Interviewer: An arginine on a helix marks this site on a Burkholderia Clp R domain-containing protein, and our binder is a nanobody, numbered sequentially along its chain.

The target is: MMLVDLAPLMNRLNAYTRRALGKGIGQCVAYGQYEISVEHLLVNLLDDDQADIPLLLHGRNVDAALVRHAIRQSIETRRTGNVGRPAFSPLLYDLLQDAWLIASVNLNESCIRSGAIMLALVARWNYYSLGKYAPTLGKLDRNLMRREFRQIRDVSIEAHLHVCVAG

The starting nanobody is: EVQLVESGGGLVQAGGSLRLSCVASGITISDDYLAWYRQPPGNERDWVATIGEDITNYADSVKGRFTVSRDNAKNTLYLQMNSLEPEDTATYYCWDYFYEIWGQGTLVTVSS

A model of the two together, with the target as the first chain:
């Protein structure tokens, strides 16, 4: 169950993150899958090597292509045959709420950038690390990831995405 | 205050056409992933068509007859339905995947 209203939360996504979620929704629907998952979001957040998550992974010597491949494999094993409406997974709701808390409180960002999503994933790794892609991320440490975010914050394409629709 | 409102439904003869509209208020639907669903009498809601930024997809049963589109300036989603058949009879709903909201629906009845 979400702790906050969905519409205001979704309006906090920056343009990059919003587009990535939209692509993930489309993939879930096209494949006839039942849940729009963290994997559907993450795979699309890796699309642009100049965005937050690929830059963070590069800074931590994690091969983004290997991560992307493992996530795609995880998506491909999900149950298909859904002729109805897919739903957001509970983990995806939780991740977006955690990311907003990190973005607003720790990063003083007005929008959810994908780096905040990665920081949320790492901060509660035991909760989120359920997919086969998790080993490809290696031993990502919350404090090291925060330091790396500070290094890439101003050079990422997301540094210039200030506009998110609030309410 | 967040609403999706469908209109344009009605009674039409087989082979006819209708254009459905879904007007959004309280949200901006640009760049959203949006869909049309339909609920035939006594059945579950079935997917009809989906539109995203650069992607459109259709259920096999409507492909080639239905066209989904949107006008971001009017904050409106459309469904153009041609060559209607009695099995197209249903209440048609628009759906916004980002906000997880339905419209109230608009009834389409296709008579033989």
């Amino acid at each position: 169950m979400m702790l906050v209203d969905l519409a205001p939360l979704m309006n906090r996504l920056n343009a990059y993150t919003r587009r990535a979620l939209g692509k993930g929704i489309g993939q879930c629907v096209a494949y006839g899958q039942y849940e729009i998952s963290v994997e559907h979001l993450l795979v699309n957040l890796l699309d642009d090597d100049q965005a937050d998550i690929p830059l963070l992974l590069h800074g931590r010597n994690v091969d983004a292509a290997l991560v992307r491949h493992a996530i795609r494999q995880s998506i491909e094993t999900r149950r298909t045959g859904n002729v109805g409406r897919p739903a957001f997974s509970p983990l995806l709701y939780d991740l977006l709420q955690d990311a907003w808390l990190i973005a607003s409180v720790n990063l003083n960002e007005s929008c959810i950038r994908s780096g905040a999503i990665m920081l949320a994933l790492v901060a509660r790794w035991n909760y989120y690390s359920l997919g086969k892609y998790a080993p490809t991320l290696g031993k990502l440490d919350r404090n090291l990831m925060r330091r790396e975010f500070r290094q890439i914050r101003d050079v990422s394409i997301e540094a210039h995405l200030h506009v998110c629709v609030a309410g | 205050e967040v609403q999706l409102v469908e209109s344009g439904g009605g009674l039409v003869q087989a082979g006819g056409s209708l254009r459905l509209s879904c007007v959004a208020s309280g949200i901006t639907i640009s760049d959203d992933y949006l869909a049309w669903y339909r609920q035939p009498p006594g059945n579950e809601r079935d997917w009809v068509a989906t539109i995203g930024e650069d992607i459109t997809n259709y259920a096999d049963s409507v492909k080639g007859r239905f066209t989904v589109s949107r006008d971001n300036a009017k904050n409106t989603l459309y469904l153009q339905m041609n060559s209607l058949e009695p099995e197209d009879t249903a209440t048609y709903y628009c759906w916004d995947y980002f906000y997880e909201i339905w419209g109230q629906g608009t009834l389409v009845t296709v008579s033989s």

How do they meet?

Designer: All structures and binding outcomes here are computational estimates, not measurements. That arginine, target R18, forms a salt bridge with binder D32 in CDR1. The binder's CDR3 lies against the target's helices, while framework residues Y37 and W102 meet target R85 in a loop. Each mutant is compared with the parent sequence, the best design so far.

Interviewer: Is D32N+Y97L a favourable change for binding?

Designer: No, it is predicted to be unfavourable. Asparagine removes the charge facing target R18, and leucine replaces a CDR3 ring resting on target I25, V29 and P86. The mutant cannot be placed reliably, so either loss might matter.

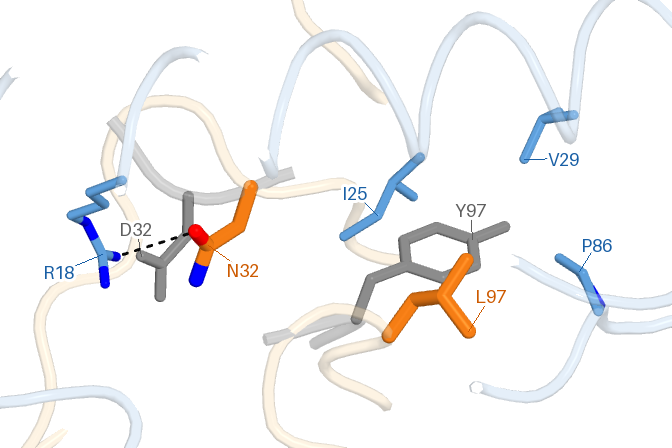
D32N+Y97L beside target R18, I25, V29 and P86, with old side chains gray, new ones orange and target residues blue. Only one of the repeated predictions is pictured each time, with dashes for its possible hydrogen bonds; only those that persist from model to model count as bonds in the text.

Interviewer: Is Y99L+E100D likely to reinforce the interaction?

Designer: No, it is expected to undermine it severely. In CDR3, Y99 touches target A7, M10 and N11 and hydrogen-bonds to N11 and R18, while binder E100 reaches target L6, F88 and Y93. Leucine lacks the hydroxyl and aspartate is shorter, though the new contacts are uncertain.

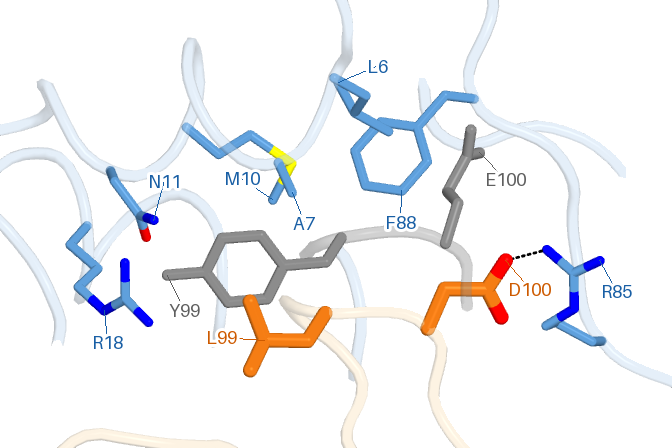
Y99L+E100D with target L6, A7, M10, N11, R18 and F88.

Interviewer: Is S30D+E53D predicted to be the better binder?

Designer: No, it is predicted to be comparable, so the parent sequence stays. Binder position 30 in CDR1 goes from grazing target R18 to making a backbone hydrogen bond with it. In CDR2, the shorter D53 keeps the salt bridge to target R19 but loses the packing against it.

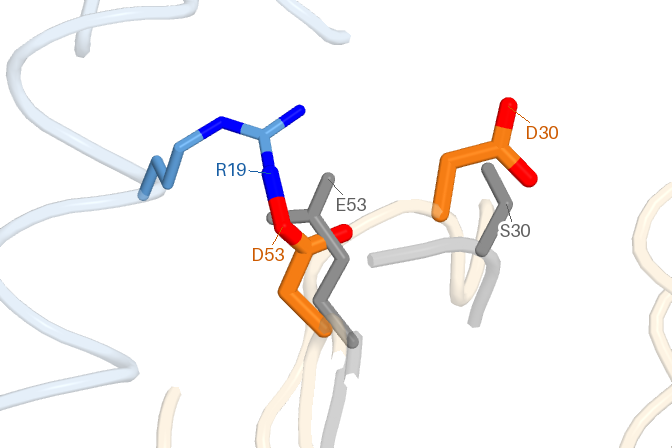
S30D+E53D with target R19.

Interviewer: Could you say whether Y99G+E100G favours binding?

Designer: It is computed to be unfavourable. Glycines strip away the side chains facing target M10, N11, L6 and F88, and may also loosen CDR3. No dependable model of the complex distinguishes those explanations.

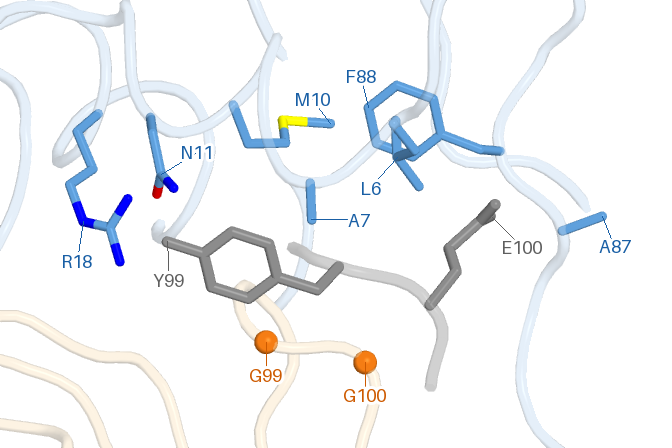
Y99G+E100G near target L6, M10, N11, R18 and F88.

Interviewer: Is the interaction likely to be strengthened by D32T+Y97R?

Designer: No, it is predicted to be much weaker. Threonine cannot form the salt bridge to target R18, and arginine brings charge to where tyrosine covers the nonpolar target I25, V29 and P86. Both costs are inferred, since the mutant's placement is unresolved.

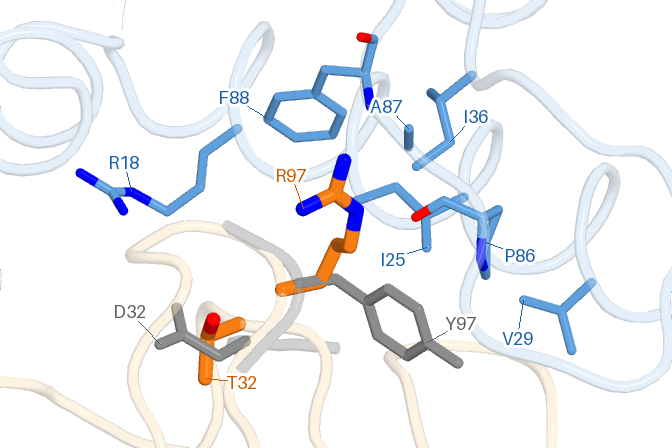
D32T+Y97R with target R18, I25, V29 and P86.

Interviewer: Does D32Q+W95Q make a better binder?

Designer: No, the prediction is about level, and it is not kept. Binder Q32 only brushes target R18, while Q95 in CDR3 lies against target R85 as tryptophan does. Some packing on target I25, G26 and P86 disappears, but gains elsewhere, including a salt bridge from binder D54 to target K23, may compensate.

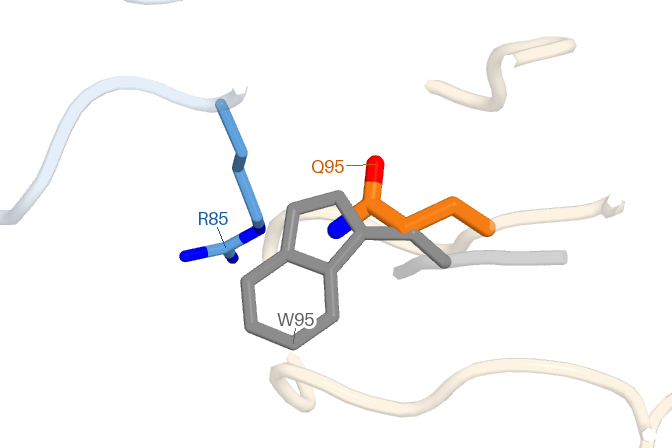
W95Q beside target R85.

Interviewer: Would Y33R+Y97R be a favourable change?

Designer: No, it is modelled as strongly unfavourable, with no trustworthy bound arrangement. Binder Y33 in CDR1 covers target G22, I25 and G26, beside the patch under binder Y97. Two positive charges probably suit that uncharged surface poorly, especially with target R19 and K23 nearby.

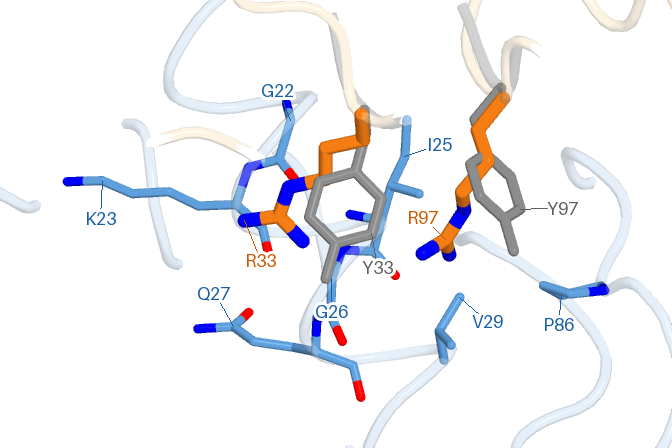
Y33R+Y97R laid onto the parent sequence's pose, with target G22, I25, G26, V29 and P86.

Interviewer: Should we expect Y33H+E100D to reinforce the interaction?

Designer: No, we should expect it to be badly undermined. Histidine offers target G22, I25 and G26 a smaller, more polar ring, and aspartate may fall short of target L6, F88 and Y93. The geometry is uncertain, and although E100D again accompanies a large drop, it is not isolated.

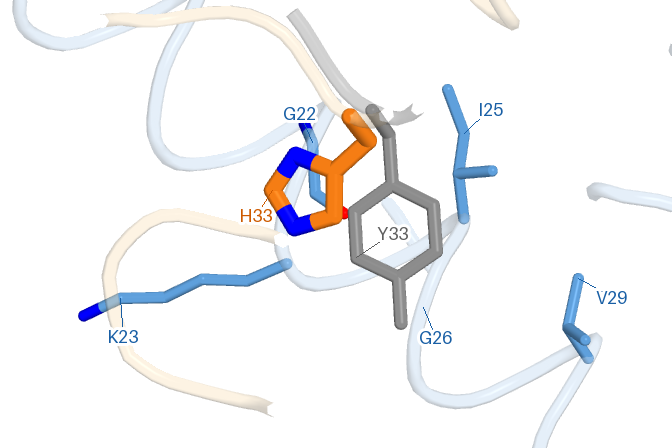
Y33H with target G22, I25 and G26.

Interviewer: Is the D32E+F98L mutant predicted to bind better?

Designer: Yes, it is predicted to be far better, and becomes the parent sequence. The longer E32 keeps the salt bridge to target R18. In CDR3, L98 retains target R18 and L21 and trades G22 for M10. Binder T50 and I55 also gain packing on target V29, so the benefit may involve a broader adjustment.

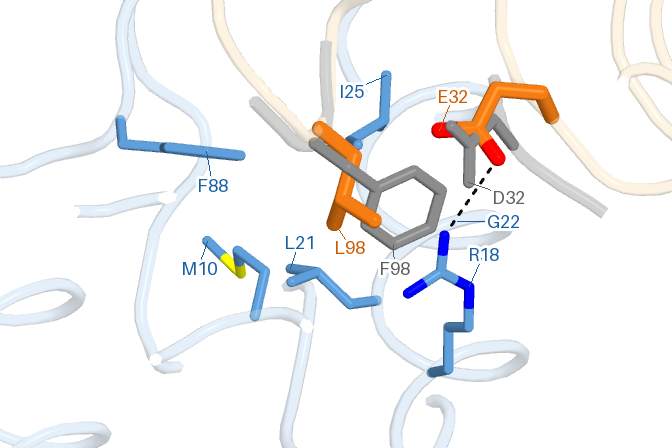
D32E+F98L with target M10, R18, L21 and G22.

Interviewer: Is L98H+E100N favourable for binding?

Designer: No, the prediction is very unfavourable. Histidine puts polar atoms where leucine meets target M10 and L21, and asparagine shortens the side chain reaching target L6, F88 and Y93. Poorer packing is plausible, but the mutant's structure is too uncertain to show it.

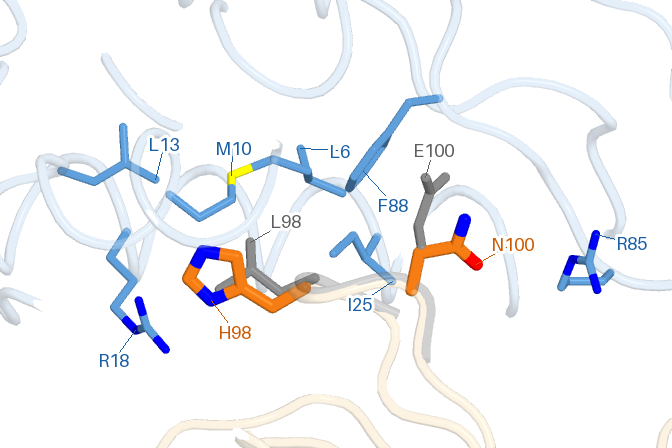
L98H+E100N overlaid on the parent sequence's pose, with target L6, M10, R18 and F88.

Interviewer: Is L98F+Y99N likely to reinforce the interaction?

Designer: Yes, reinforcement is predicted, and both mutations carry forward. The restored F98 keeps leucine's contacts and adds target G22 and I25. Binder N99 gives up tyrosine's hydrogen bonds and only skims target A7 and N11. The nanobody shifts, its D31 gaining a backbone hydrogen bond to target R18, so the smaller residue may let it settle differently.

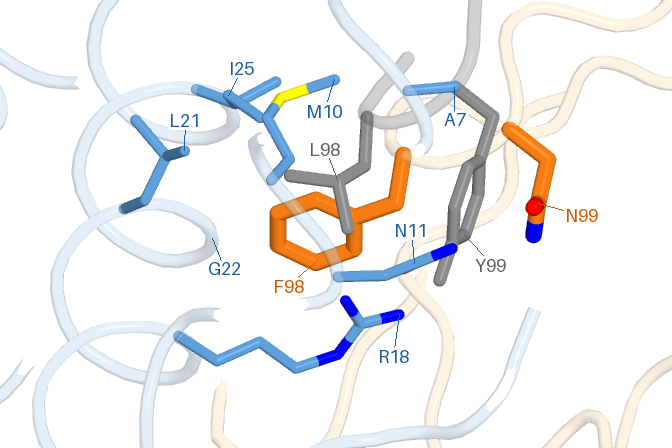
L98F+Y99N with target A7, M10, N11, R18, L21, G22 and I25.

Interviewer: Does D54Y+W95E come out as the better binder?

Designer: No, it is predicted to be far worse. In CDR2, Y54 exchanges a salt bridge to target R19 for a hydrogen bond and packing on R19 and K23. Binder E95 stays against target R85 and adds a salt bridge. These contacts do not explain so large a drop.

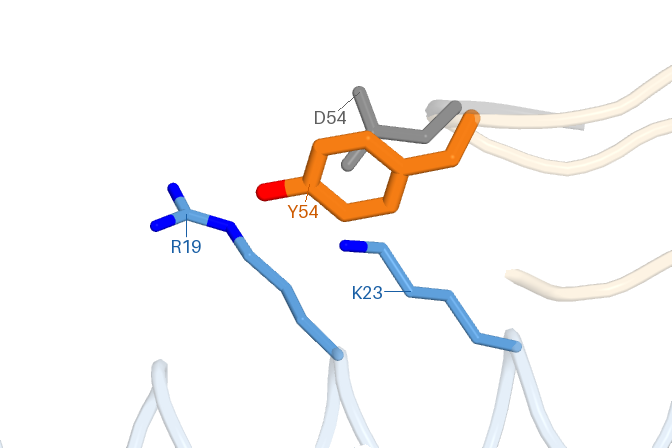
D54Y beside target R19 and K23.

Interviewer: Could you say whether E32D+Y97F is favourable?

Designer: It is predicted to be unfavourable. The shorter D32 loses the salt bridge and hardly reaches target R18, whereas binder F97 still covers target I25 and V29. That suggests reach matters in this pose, although the missing hydroxyl could contribute.

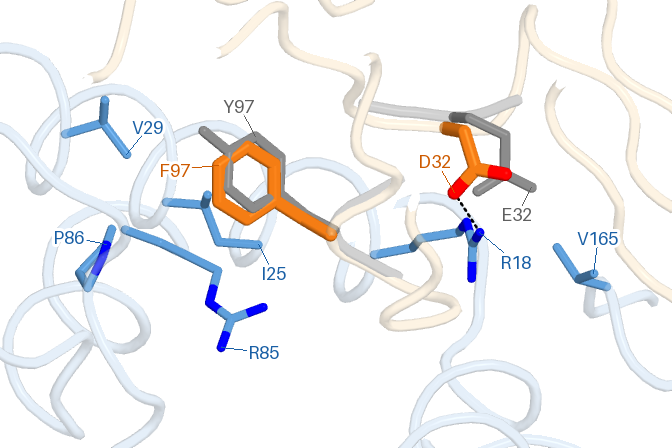
E32D+Y97F with target R18, I25 and V29.

Interviewer: Would Y33I+F98Y be likely to strengthen the interaction?

Designer: No, it is expected to weaken it greatly. Binder I33 still meets target G22, and Y98 keeps most of phenylalanine's packing while hydrogen-bonding to the backbone of target R18 and G22. Burying that hydroxyl may cost more than the bonds repay, and binder E100 also loses target L6.

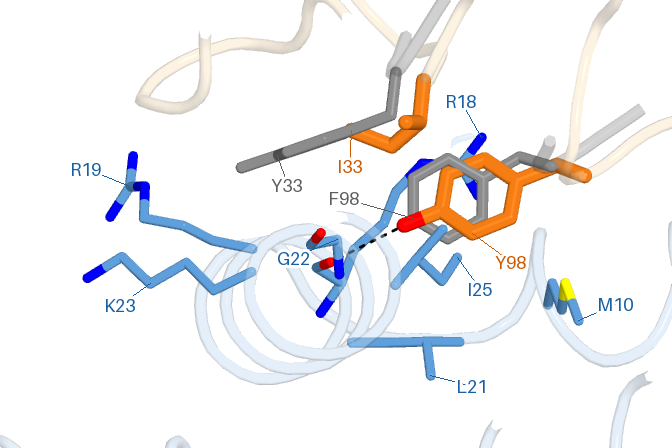
Y33I+F98Y with target M10, R18, L21, G22 and I25.

Interviewer: Is Y33L+E100M predicted to be the better binder?

Designer: Yes, it is predicted to be better, and becomes the parent sequence. Binder L33 touches target I25 as well as G22. Where E100 meets only target L6, M100 reaches L6, M10 and F88, a greasy cluster that plausibly suits its flexible, nonpolar chain. Either mutation could help, even as binder F98 loses target G22 and I25.

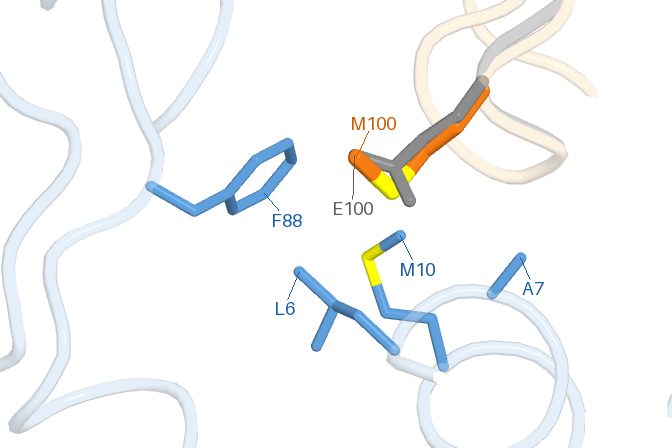
E100M with target L6, A7, M10 and F88.

Interviewer: Is F98G+M100A a favourable change?

Designer: No, it is computed to be highly unfavourable. The packing on target L6, M10, L21 and F88 disappears and the nanobody sits differently, with G98 faintly touching target R19 and K23, and A100 grazing target R18. The two large side chains probably anchor CDR3 together.

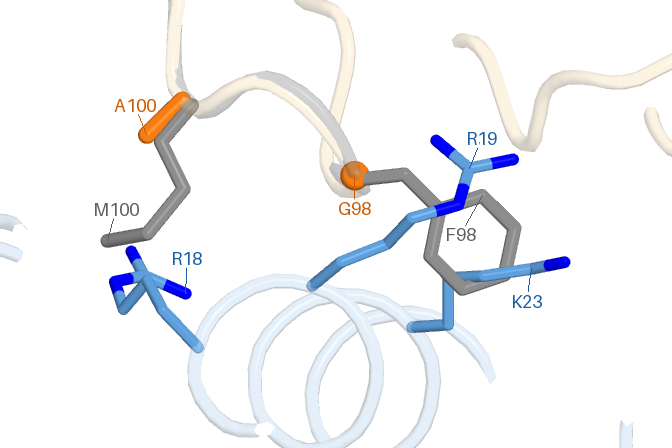
F98G+M100A, with the old binder laid onto the new pose, near target R18, R19 and K23.

Interviewer: Which design is best overall?

Designer: The one carrying D32E+Y33L+Y99N+E100M. It has a confidently modelled interface and is predicted to bind far better than the start.

Its sequence is: EVQLVESGGGLVQAGGSLRLSCVASGITISDELLAWYRQPPGNERDWVATIGEDITNYADSVKGRFTVSRDNAKNTLYLQMNSLEPEDTATYYCWDYFNMIWGQGTLVTVSS

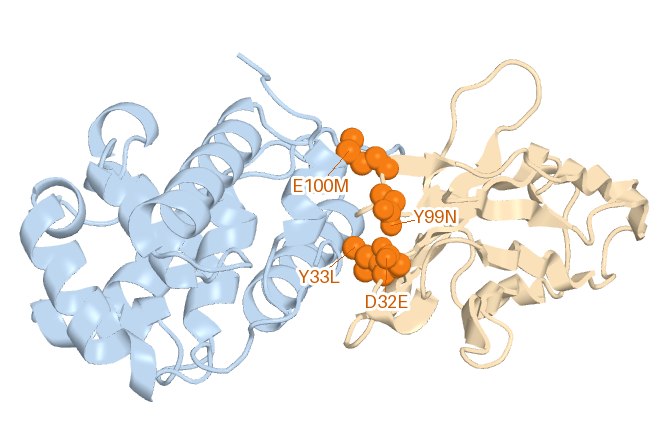
The final complex, with the target pale blue, the binder pale orange and side chains that differ from the start as orange spheres.

Interviewer: What does this target want from a binder?

Designer: The predictions favour a nonpolar core with acidic edges. Binder F98 and M100 cover target L6, M10, L21 and F88, with leucine also workable at 98, while binder L33 and Y97 cover target G22, I25 and V29. At the edge, binder E32 reaches target R18 and an acid at 53 pairs with target R19. A small polar N99 suffices opposite target N11, and binder Y37, W95 and W102 lie against target R85.

Because the mutations come in pairs, individual preferences remain inferences. Still, the predictions argue against arginine at binder positions 33 and 97, polar rings or glycine at 98, and short side chains at 100, and they do not reward an extra hydrogen bond or salt bridge automatically.